The site on the transposase IS204/IS1001/IS1096/IS1165 zinc-finger domain-containing protein poses a mixed chemical problem. Its centre is a strand running from His48 to Gln56, crowded with positive charge from Arg50, Lys52 and Arg53, with Lys73 on a neighbouring strand and Arg46 in a nearby loop. Set among those charges are aromatic surfaces, chiefly Tyr51 and Phe75. A binder has to answer the charge, cover the rings and still satisfy the polar strand.

Target sequence: MDELIKLLDKNLICKSTKISTDSIYFYVESTRKNCTCPNCQMVSSRTHSRYKRSFQDLPIQEKKVIITLMNRKMFCDNPLCDRTTFAEYFSFIDSKAKKLED

The starting minibinder lays its third strand against the target strand. Glu36 and Asn38 pair with Arg50 and His48 through their backbones, and Glu36 adds a salt bridge to Arg50. Trp15, Gln35 and Phe37 pack around this core, while Glu41, Ile42 and His45 approach Phe75 from a helix. Pro85 and Arg87 touch His48 and Tyr51 from the far edge.

Starting binder sequence: GVRRVRARFLEDPSWVEIEIEYEDARTGEIETAEQEFNLTEILKHAGLNPTERNFTITDVIPHGDDAFRMQFVFEDGDILIADLPVRDALNQ

Co-folded model of the target and the binder:
Amino acid sequence: MDELIKLLDKNLICKSTKISTDSIYFYVESTRKNCTCPNCQMVSSRTHSRYKRSFQDLPIQEKKVIITLMNRKMFCDNPLCDRTTFAEYFSFIDSKAKKLED
Amino acid sequence: GVRRVRARFLEDPSWVEIEIEYEDARTGEIETAEQEFNLTEILKHAGLNPTERNFTITDVIPHGDDAFRMQFVFEDGDILIADLPVRDALNQ
């Protein structure tokens, strides 16, 4: 299971899996110790808060696949930056620039 | 905006879960979300060392459209008021 999650994003690890009649649930977390502020590019390691994000991926054996990420919001450690906090970025999930093509 | 907040303390005292009731200003829809805040890092960001003084949280209230206010009362009587943003801009 962890290998499947690594295909989505190498910085995710599967913490648990739940299988129901019509769905498979993956609960995933970040493996990063540090994150880069998207505004100033400084490295930050202090977690401000966290919250769940869920998204649906391709089905497996006709079951829906639902991935729930415990996403982190980080403090930006750069006092010169205009941002106080930023959300941890995951390229697969957060590459939503392609939403306009939907 | 943020209509109501409710705190629930976790087994790890470094964290607090905030249940947030949010009214979308564009649609009028009511949404509920949960966000866990790292009290230790929030206090450190404010220039305080939480390992040097004990504190309690006495008030957790909505503050503006996209934040809530949390009041920390320290054992020596000092008070910190922190305004904390709610989780994501997609709900604004």

All structures and binding outcomes here are computed predictions, not experimental findings.

## Gln35Phe/Glu41Asp/Pro85Leu

The first candidate changed strand 3, the helix and strand 7 together, and it was predicted to impair binding by a large margin. The parent sequence stayed as it was. In it, Gln35 hydrogen-bonds to the target's Ser49 and packs on Ser49 and Tyr51, Glu41 packs on Arg46 and Phe75, and Pro85 rests on His48. The model could not settle the new complex, so its contacts cannot be read. One possible reason is that phenylalanine's side chain cannot replace glutamine's hydrogen bond to Ser49, though the three edits cannot be separated.

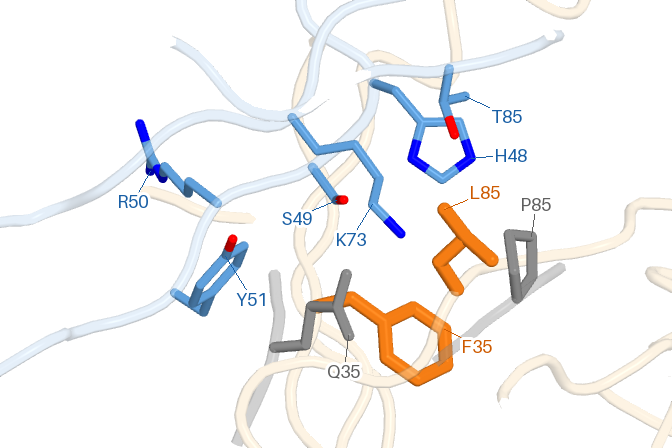
Gln35Phe and Pro85Leu laid onto the earlier design's pose, with old side chains gray, new ones orange and target residues, including Ser49, Tyr51 and His48, blue. Throughout, dashed lines are the polar contacts of just the one model drawn; the text goes by what most predictions agree on, which may be fewer bonds.

## Trp15Tyr/Glu36Arg

This candidate altered two neighbours of the target's Arg50, and the modelled interaction became much weaker. The parent sequence was kept. Trp15, on strand 2, packs on Ser49 and Arg50; Glu36, on strand 3, pairs with Arg50 through the backbone and through a salt bridge. No reliable placement emerged for the edited binder. Arginine at 36 would set positive charge against positive charge, which probably hurt, while the smaller tyrosine may also have given up some cover.

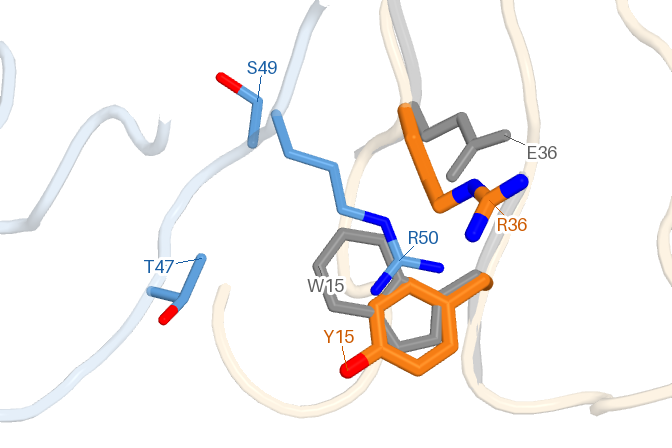
Trp15Tyr and Glu36Arg laid onto the earlier design's pose, near target residues Thr47, Ser49 and Arg50.

## Glu36Arg/Arg87Glu

Here one charge was reversed on strand 3 and another in the loop after strand 7. Predicted binding was far weaker, and the parent sequence did not change. Before the edits, Glu36 held Arg50 by its salt bridge and Arg87 packed on the target's Tyr51. Afterwards the interface could not be modelled with any certainty. The likely problem at 36 is again repulsion between two arginines. What glutamate did at 87 cannot be isolated.

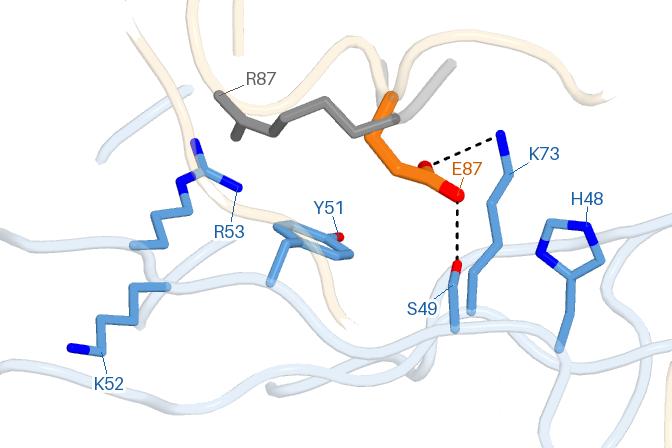
Arg87Glu in close-up, with target residues including Tyr51, Lys52, Arg53 and Lys73.

## Asn38Arg/Glu41Asp/Ile42Phe

Three edits fell at the end of strand 3 and the start of the helix, and the candidate was predicted to destabilize the complex severely. The parent sequence was retained. Asn38 pairs with the target's His48 backbone to backbone, Glu41 packs on Arg46 and Phe75, and Ile42 covers Phe75. None of these contacts could be traced with confidence in the new model. Arginine is much bulkier than asparagine and brings positive charge to a basic surface, so it may have fitted poorly beside His48.

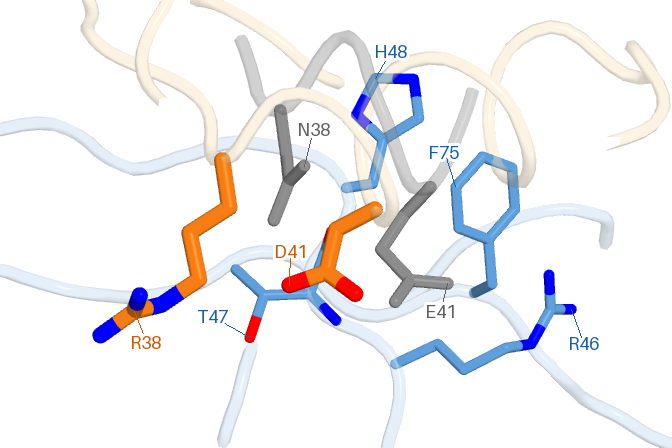
Asn38Arg and Glu41Asp laid onto the earlier design's pose, near target residues Arg46, Thr47, His48 and Phe75.

## Glu34Pro/Glu41Ile

One edit put proline into strand 3, and the other replaced an acid on the helix with a greasy side chain. Together they were expected to reduce affinity greatly, so the parent sequence carried on. Glu34 makes only slight contact with the target's Tyr51, whereas Glu41 packs on Arg46 and Phe75. The new arrangement remained unresolved. Isoleucine gives up a negative charge close to Arg46, which may have contributed, but the proline changed at the same time.

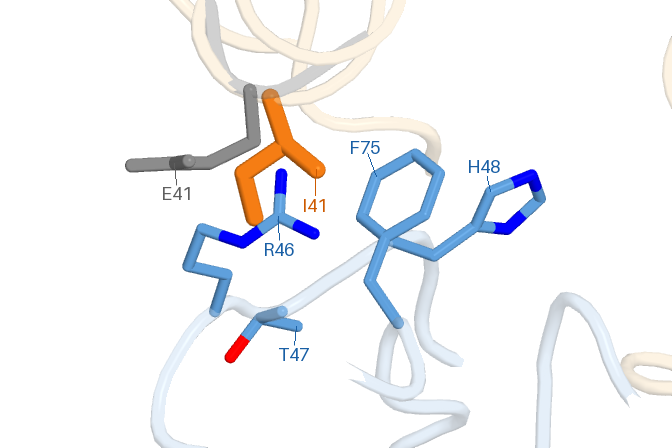
Glu41Ile laid onto the earlier design's pose, near target residues Arg46, Thr47, His48 and Phe75.

## Gln35His/Phe37Gln/Arg87Gln

This candidate edited two positions on strand 3 and one in the loop after strand 7. It was predicted to bind far less well, and the parent sequence held. Gln35 had bonded to Ser49 and packed on Tyr51, Phe37 had covered His48 and Ser49, and Arg87 had packed on Tyr51. The model gave no dependable picture of what replaced them. Glutamine at 37 loses both the aromatic ring and the greasy surface of phenylalanine, a plausible part of the cost.

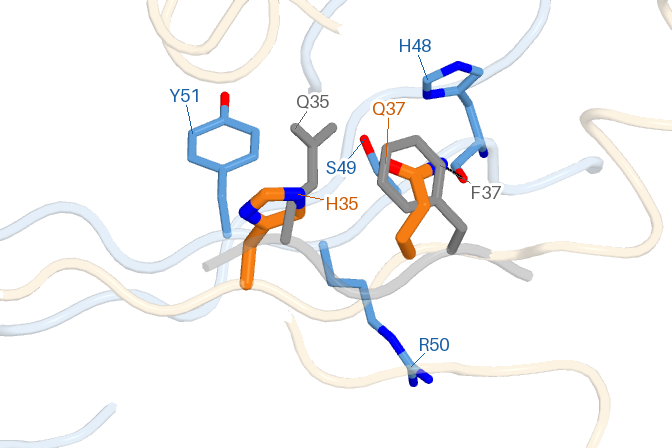
Gln35His and Phe37Gln in close-up, with target residues His48, Ser49, Arg50 and Tyr51.

## Gln35Asp/His45Thr/Pro85His

Strand 3, the helix and strand 7 each received one edit, and the modelled interaction was weakened heavily. The parent sequence remained in place. Gln35 contacts Ser49 and Tyr51, His45 hydrogen-bonds to Arg46 and packs on Phe75, and Pro85 sits on His48. With the edits, the binder's position became too uncertain to list contacts. Threonine is smaller than histidine and has no ring to set against Phe75, which may account for some of the loss.

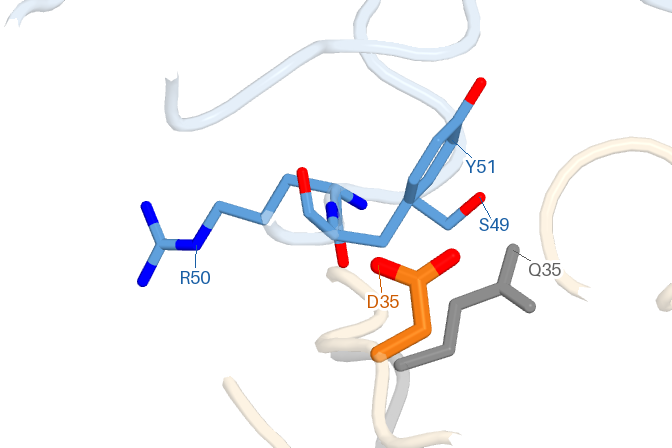
Gln35Asp laid onto the earlier design's pose, near target residues Ser49, Arg50 and Tyr51.

## Gln35Glu/Glu36Ala/Ile42Met

In effect, this candidate added an acid at 35 and removed one at 36, with a methionine on the helix. Predicted binding was clearly weaker, though not drastically so, and the parent sequence was kept. Glu35 preserved the contacts with Ser49 and Tyr51 and gained a salt bridge with the target's Lys73. Ala36 kept its backbone pairing with Arg50 but lost the packing and the salt bridge. Met42 only grazed His48 and Phe75, the pose shifted, and Pro85 left His48. The new charge pair apparently did not make up for losing the one at Arg50.

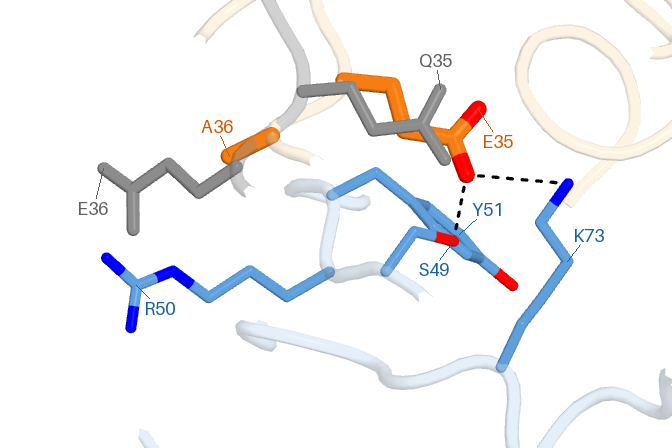
Gln35Glu and Glu36Ala in close-up, with target residues Ser49, Arg50, Tyr51 and Lys73.

## Ile42Arg/Arg87Met

The helix gained a positive charge while the loop after strand 7 lost one. This pair was predicted to impair binding badly, leaving the parent sequence unchanged. Ile42 had packed on the target's Phe75 and Arg87 on Tyr51; neither contact could be followed into the new model. A charged arginine is a poor substitute for a greasy side chain against a phenylalanine ring, and that may explain part of the drop.

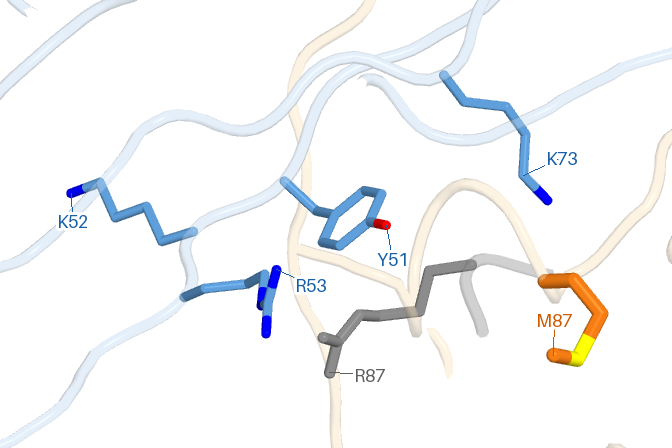
Arg87Met laid onto the earlier design's pose, near target residues Tyr51, Lys52, Arg53 and Lys73.

## Trp15Gln/His45Val/Arg87Tyr

Two ring-bearing residues were replaced here, and a new ring was introduced at 87. Predicted binding fell sharply, and the parent sequence stood. Trp15 had packed on Ser49 and Arg50, His45 had bonded to Arg46 and packed on Phe75, and Arg87 had covered Tyr51. The edited interface was not resolved. Glutamine is much smaller than tryptophan, so lost coverage of Arg50 is a reasonable suspicion, though not one this candidate can prove.

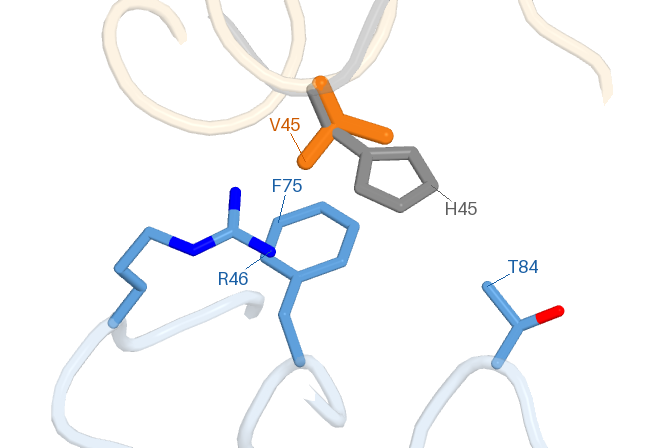
His45Val laid onto the earlier design's pose, near target residues Arg46, Phe75 and Thr84.

## Asp83Glu/Pro85Ile/Asn91Gln

These edits lay on strand 7 and in the loop beyond it, and they were predicted to improve binding. The candidate became the new parent sequence. Pro85 had packed on the target's His48; Ile85 instead made a backbone hydrogen bond to Lys73. Positions 83 and 91 had no steady target contact before or after. Elsewhere, Ile42 now reached His48 as well as Phe75, and Ala89 packed on Tyr51. This extra contact fits the gain, but the edits came together and none can claim it alone.

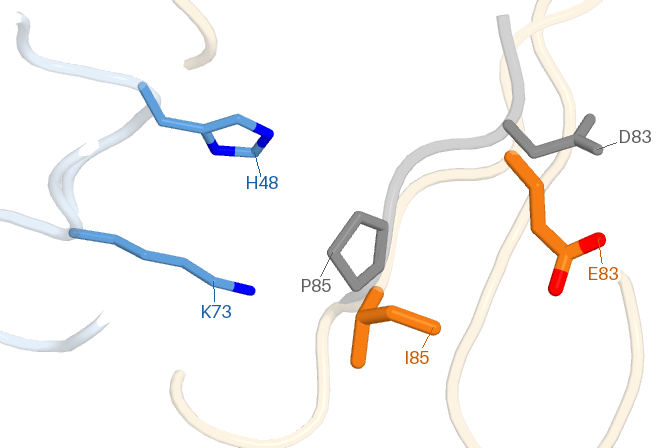
Asp83Glu and Pro85Ile in close-up, with target residues His48 and Lys73.

## Glu36Asp/Gln92Gly

Built on the new parent sequence, this candidate shortened the acid at 36 and removed the side chain at 92, near the chain's end. It was predicted to destabilize the complex to a plain degree and was not carried forward. Asp36 retained the backbone pairing, packing and salt bridge with Arg50. Gln92 had brushed Lys52, and Gly92 touched nothing steadily, while Asp88 lost its packing on Tyr51. The small losses at the edge may matter, but the contacts do not fully explain the result.

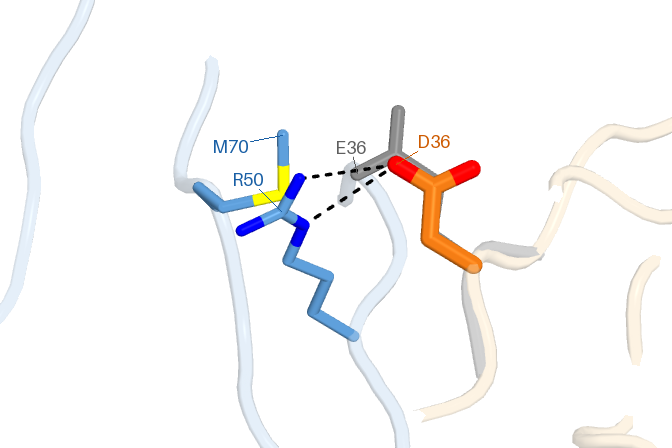
Glu36Asp in close-up, with target residues Arg50 and Met70.

## Glu34Asp/Glu36Gln/Asn38Phe

All three edits fell on strand 3, at alternating positions. The expected affinity was greatly reduced, and the parent sequence stayed. Glu34 had touched Tyr51 lightly, Glu36 had held Arg50 with backbone and charge, and Asn38 had paired with His48 through the backbone. The new contacts could not be assigned. Glutamine is close to glutamate in size but carries no charge, so losing the attraction to Arg50 is a likely contributor; the much larger phenylalanine at 38 may be another.

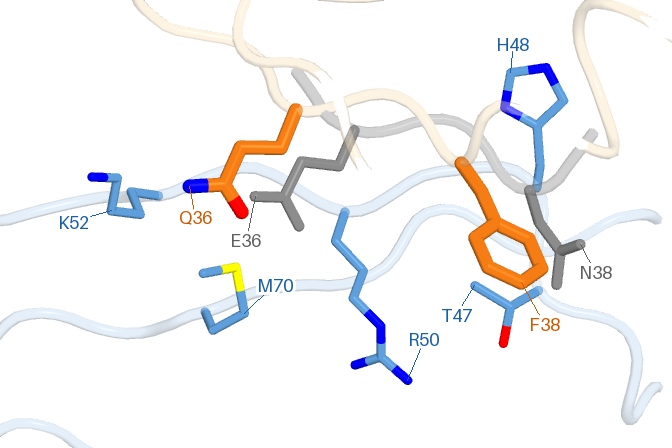
Glu36Gln and Asn38Phe in close-up, with target residues including Thr47, His48 and Arg50.

## Trp15Tyr/Phe37Ile/Ile42Val

This candidate replaced three packing residues with smaller ones, and the modelled interaction became far weaker. The parent sequence was retained. Tyr15 still packed on Arg50 but no longer on Ser49. Ile37 and Val42 were left with only marginal contact to residues their predecessors had covered: His48 and Ser49 for 37, His48 and Phe75 for 42. Asn38 gained a side-chain hydrogen bond to the backbone of Thr47 and packed on His48, but Gln35 and Asp88 came off Tyr51. Reduced side-chain size is the simplest explanation.

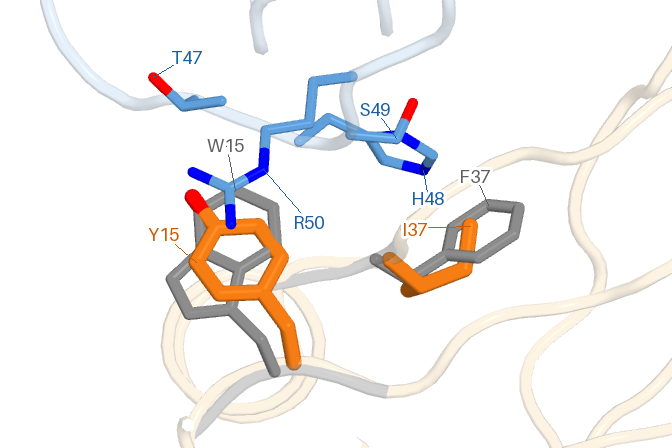
Trp15Tyr and Phe37Ile in close-up, with target residues Thr47, His48, Ser49 and Arg50.

## Glu34Met/Glu41Asp

One edit removed an acid from strand 3, and the other shortened an acid on the helix. The pair was predicted to bind much more weakly, so the parent sequence persisted. Met34 touched Tyr51 as lightly as Glu34 had. Asp41 still packed on Arg46, and gained packing on Thr47 and a hydrogen bond to its backbone, but lost Phe75. The pose moved, Gln35 left Tyr51, Ile42 left His48, and Ile85 lost its bond to Lys73. Aspartate's shorter reach may explain the lost Phe75 contact.

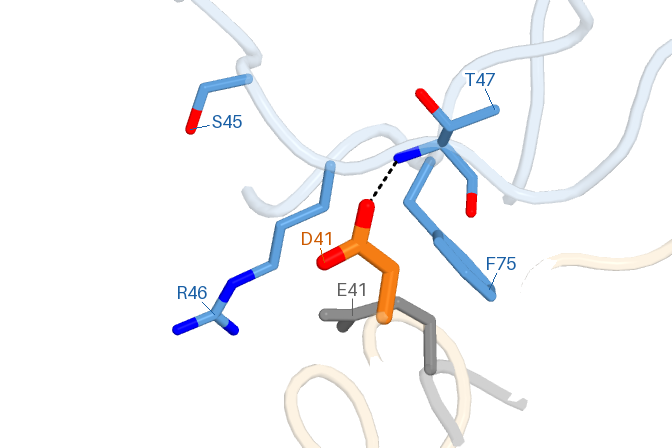
Glu41Asp in close-up, with target residues Ser45, Arg46, Thr47 and Phe75.

## Leu80Asn/Val86Thr

Both edits exchanged a greasy residue for a polar one, at 80 on strand 7 and at 86 in the loop that follows. The complex was predicted to be more stable, and this candidate became the parent sequence. Neither position had a steady target contact before or after. The pose shifted, Glu41 lost its packing on Arg46 and Phe75, and Ile85 lost its backbone bond to Lys73. The listed contacts therefore do not explain the gain, and an indirect effect within the binder is only a possibility.

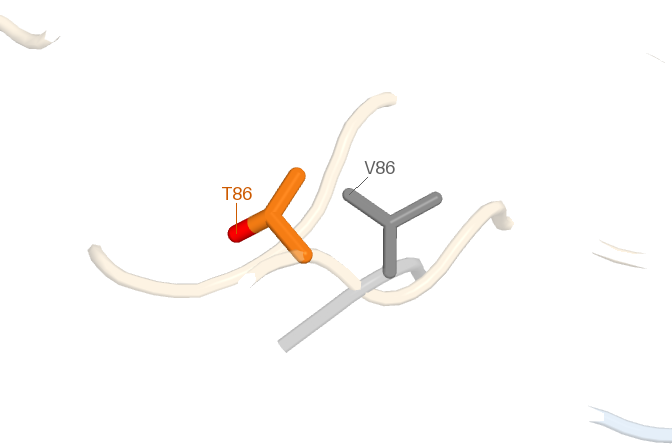
Val86Thr, with the old binder laid onto the new pose and no target residue close enough to be drawn.

## Ile42Pro/Gln92Ser

This candidate placed proline in the helix and a small polar residue near the chain's end. Predicted binding was far poorer, and the parent sequence was not replaced. Pro42 still packed on Phe75 but lost His48; position 92 touched Gln56 only lightly in either form. The pose shifted, Glu41 formed a salt bridge with Arg46 and packed on Phe75, and Gln91 paired with Gln56 through the backbone, while His45 left Phe75. Proline's smaller greasy surface may account for the lost His48 contact, but the contacts as a whole do not explain so large a fall.

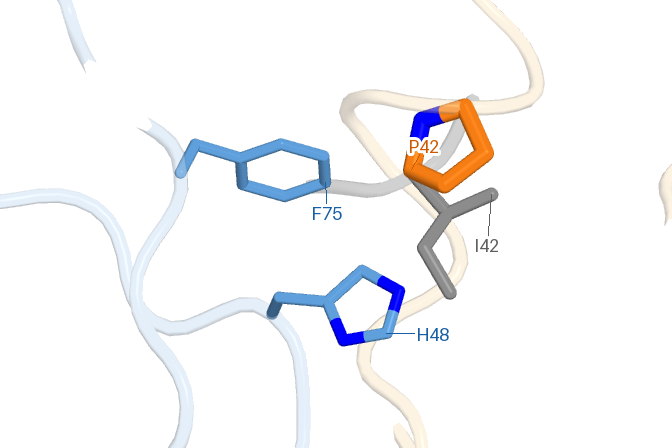
Ile42Pro in close-up, with target residues His48 and Phe75.

## The final design and what this target wants

The best design overall was the Leu80Asn/Val86Thr candidate, which also carries Asp83Glu, Pro85Ile and Asn91Gln. Its predicted binding is far stronger than that of the starting design.

Final binder sequence: GVRRVRARFLEDPSWVEIEIEYEDARTGEIETAEQEFNLTEILKHAGLNPTERNFTITDVIPHGDDAFRMQFVFEDGDINIAELITRDALQQ

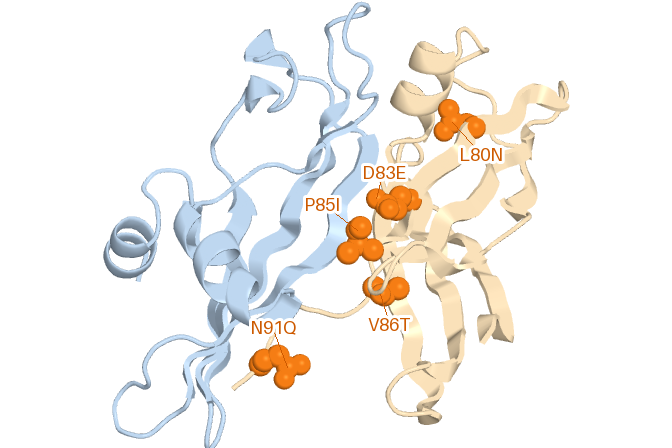
The whole final complex, with the target pale blue, the binder pale orange and the side chains that differ from the start shown as orange spheres.

The predictions favor keeping strand 3 as the core of the interface. Position 36 wants a negative charge facing the target's Arg50: arginine, alanine and glutamine all appeared in weaker candidates. Aspartate did too, despite keeping the salt bridge, so glutamate is the safest choice. At 35, glutamine bonds to Ser49 and packs on Tyr51, and none of four replacements appeared in a better candidate. Asn38 pairs with His48 through its backbone, and bulky arginine or phenylalanine there is best avoided.

Around that core, broad side chains are favored. Trp15 covers Thr47, Ser49 and Arg50, and Phe37 covers His48 and Ser49. On the helix, Ile42 packs on His48 and Phe75, and His45 adds its ring against Phe75. Smaller or polar substitutes at these positions came with weaker predicted binding, as did larger ones at 42, though always alongside other edits.

The edge is less clear. Isoleucine at 85 belongs to the best design, while leucine and histidine occurred only in poor candidates, so greasiness alone does not decide that position. Changes at 41 and 87 always accompanied large predicted losses, yet Glu41 has no listed contact in the final design, so its role is unsettled. Both predicted gains came from edits on strand 7 and the loop after it, mostly at positions without steady target contact. The predictions thus favor leaving the central contacts alone and exploring the periphery, with the caution that no edit was tested by itself.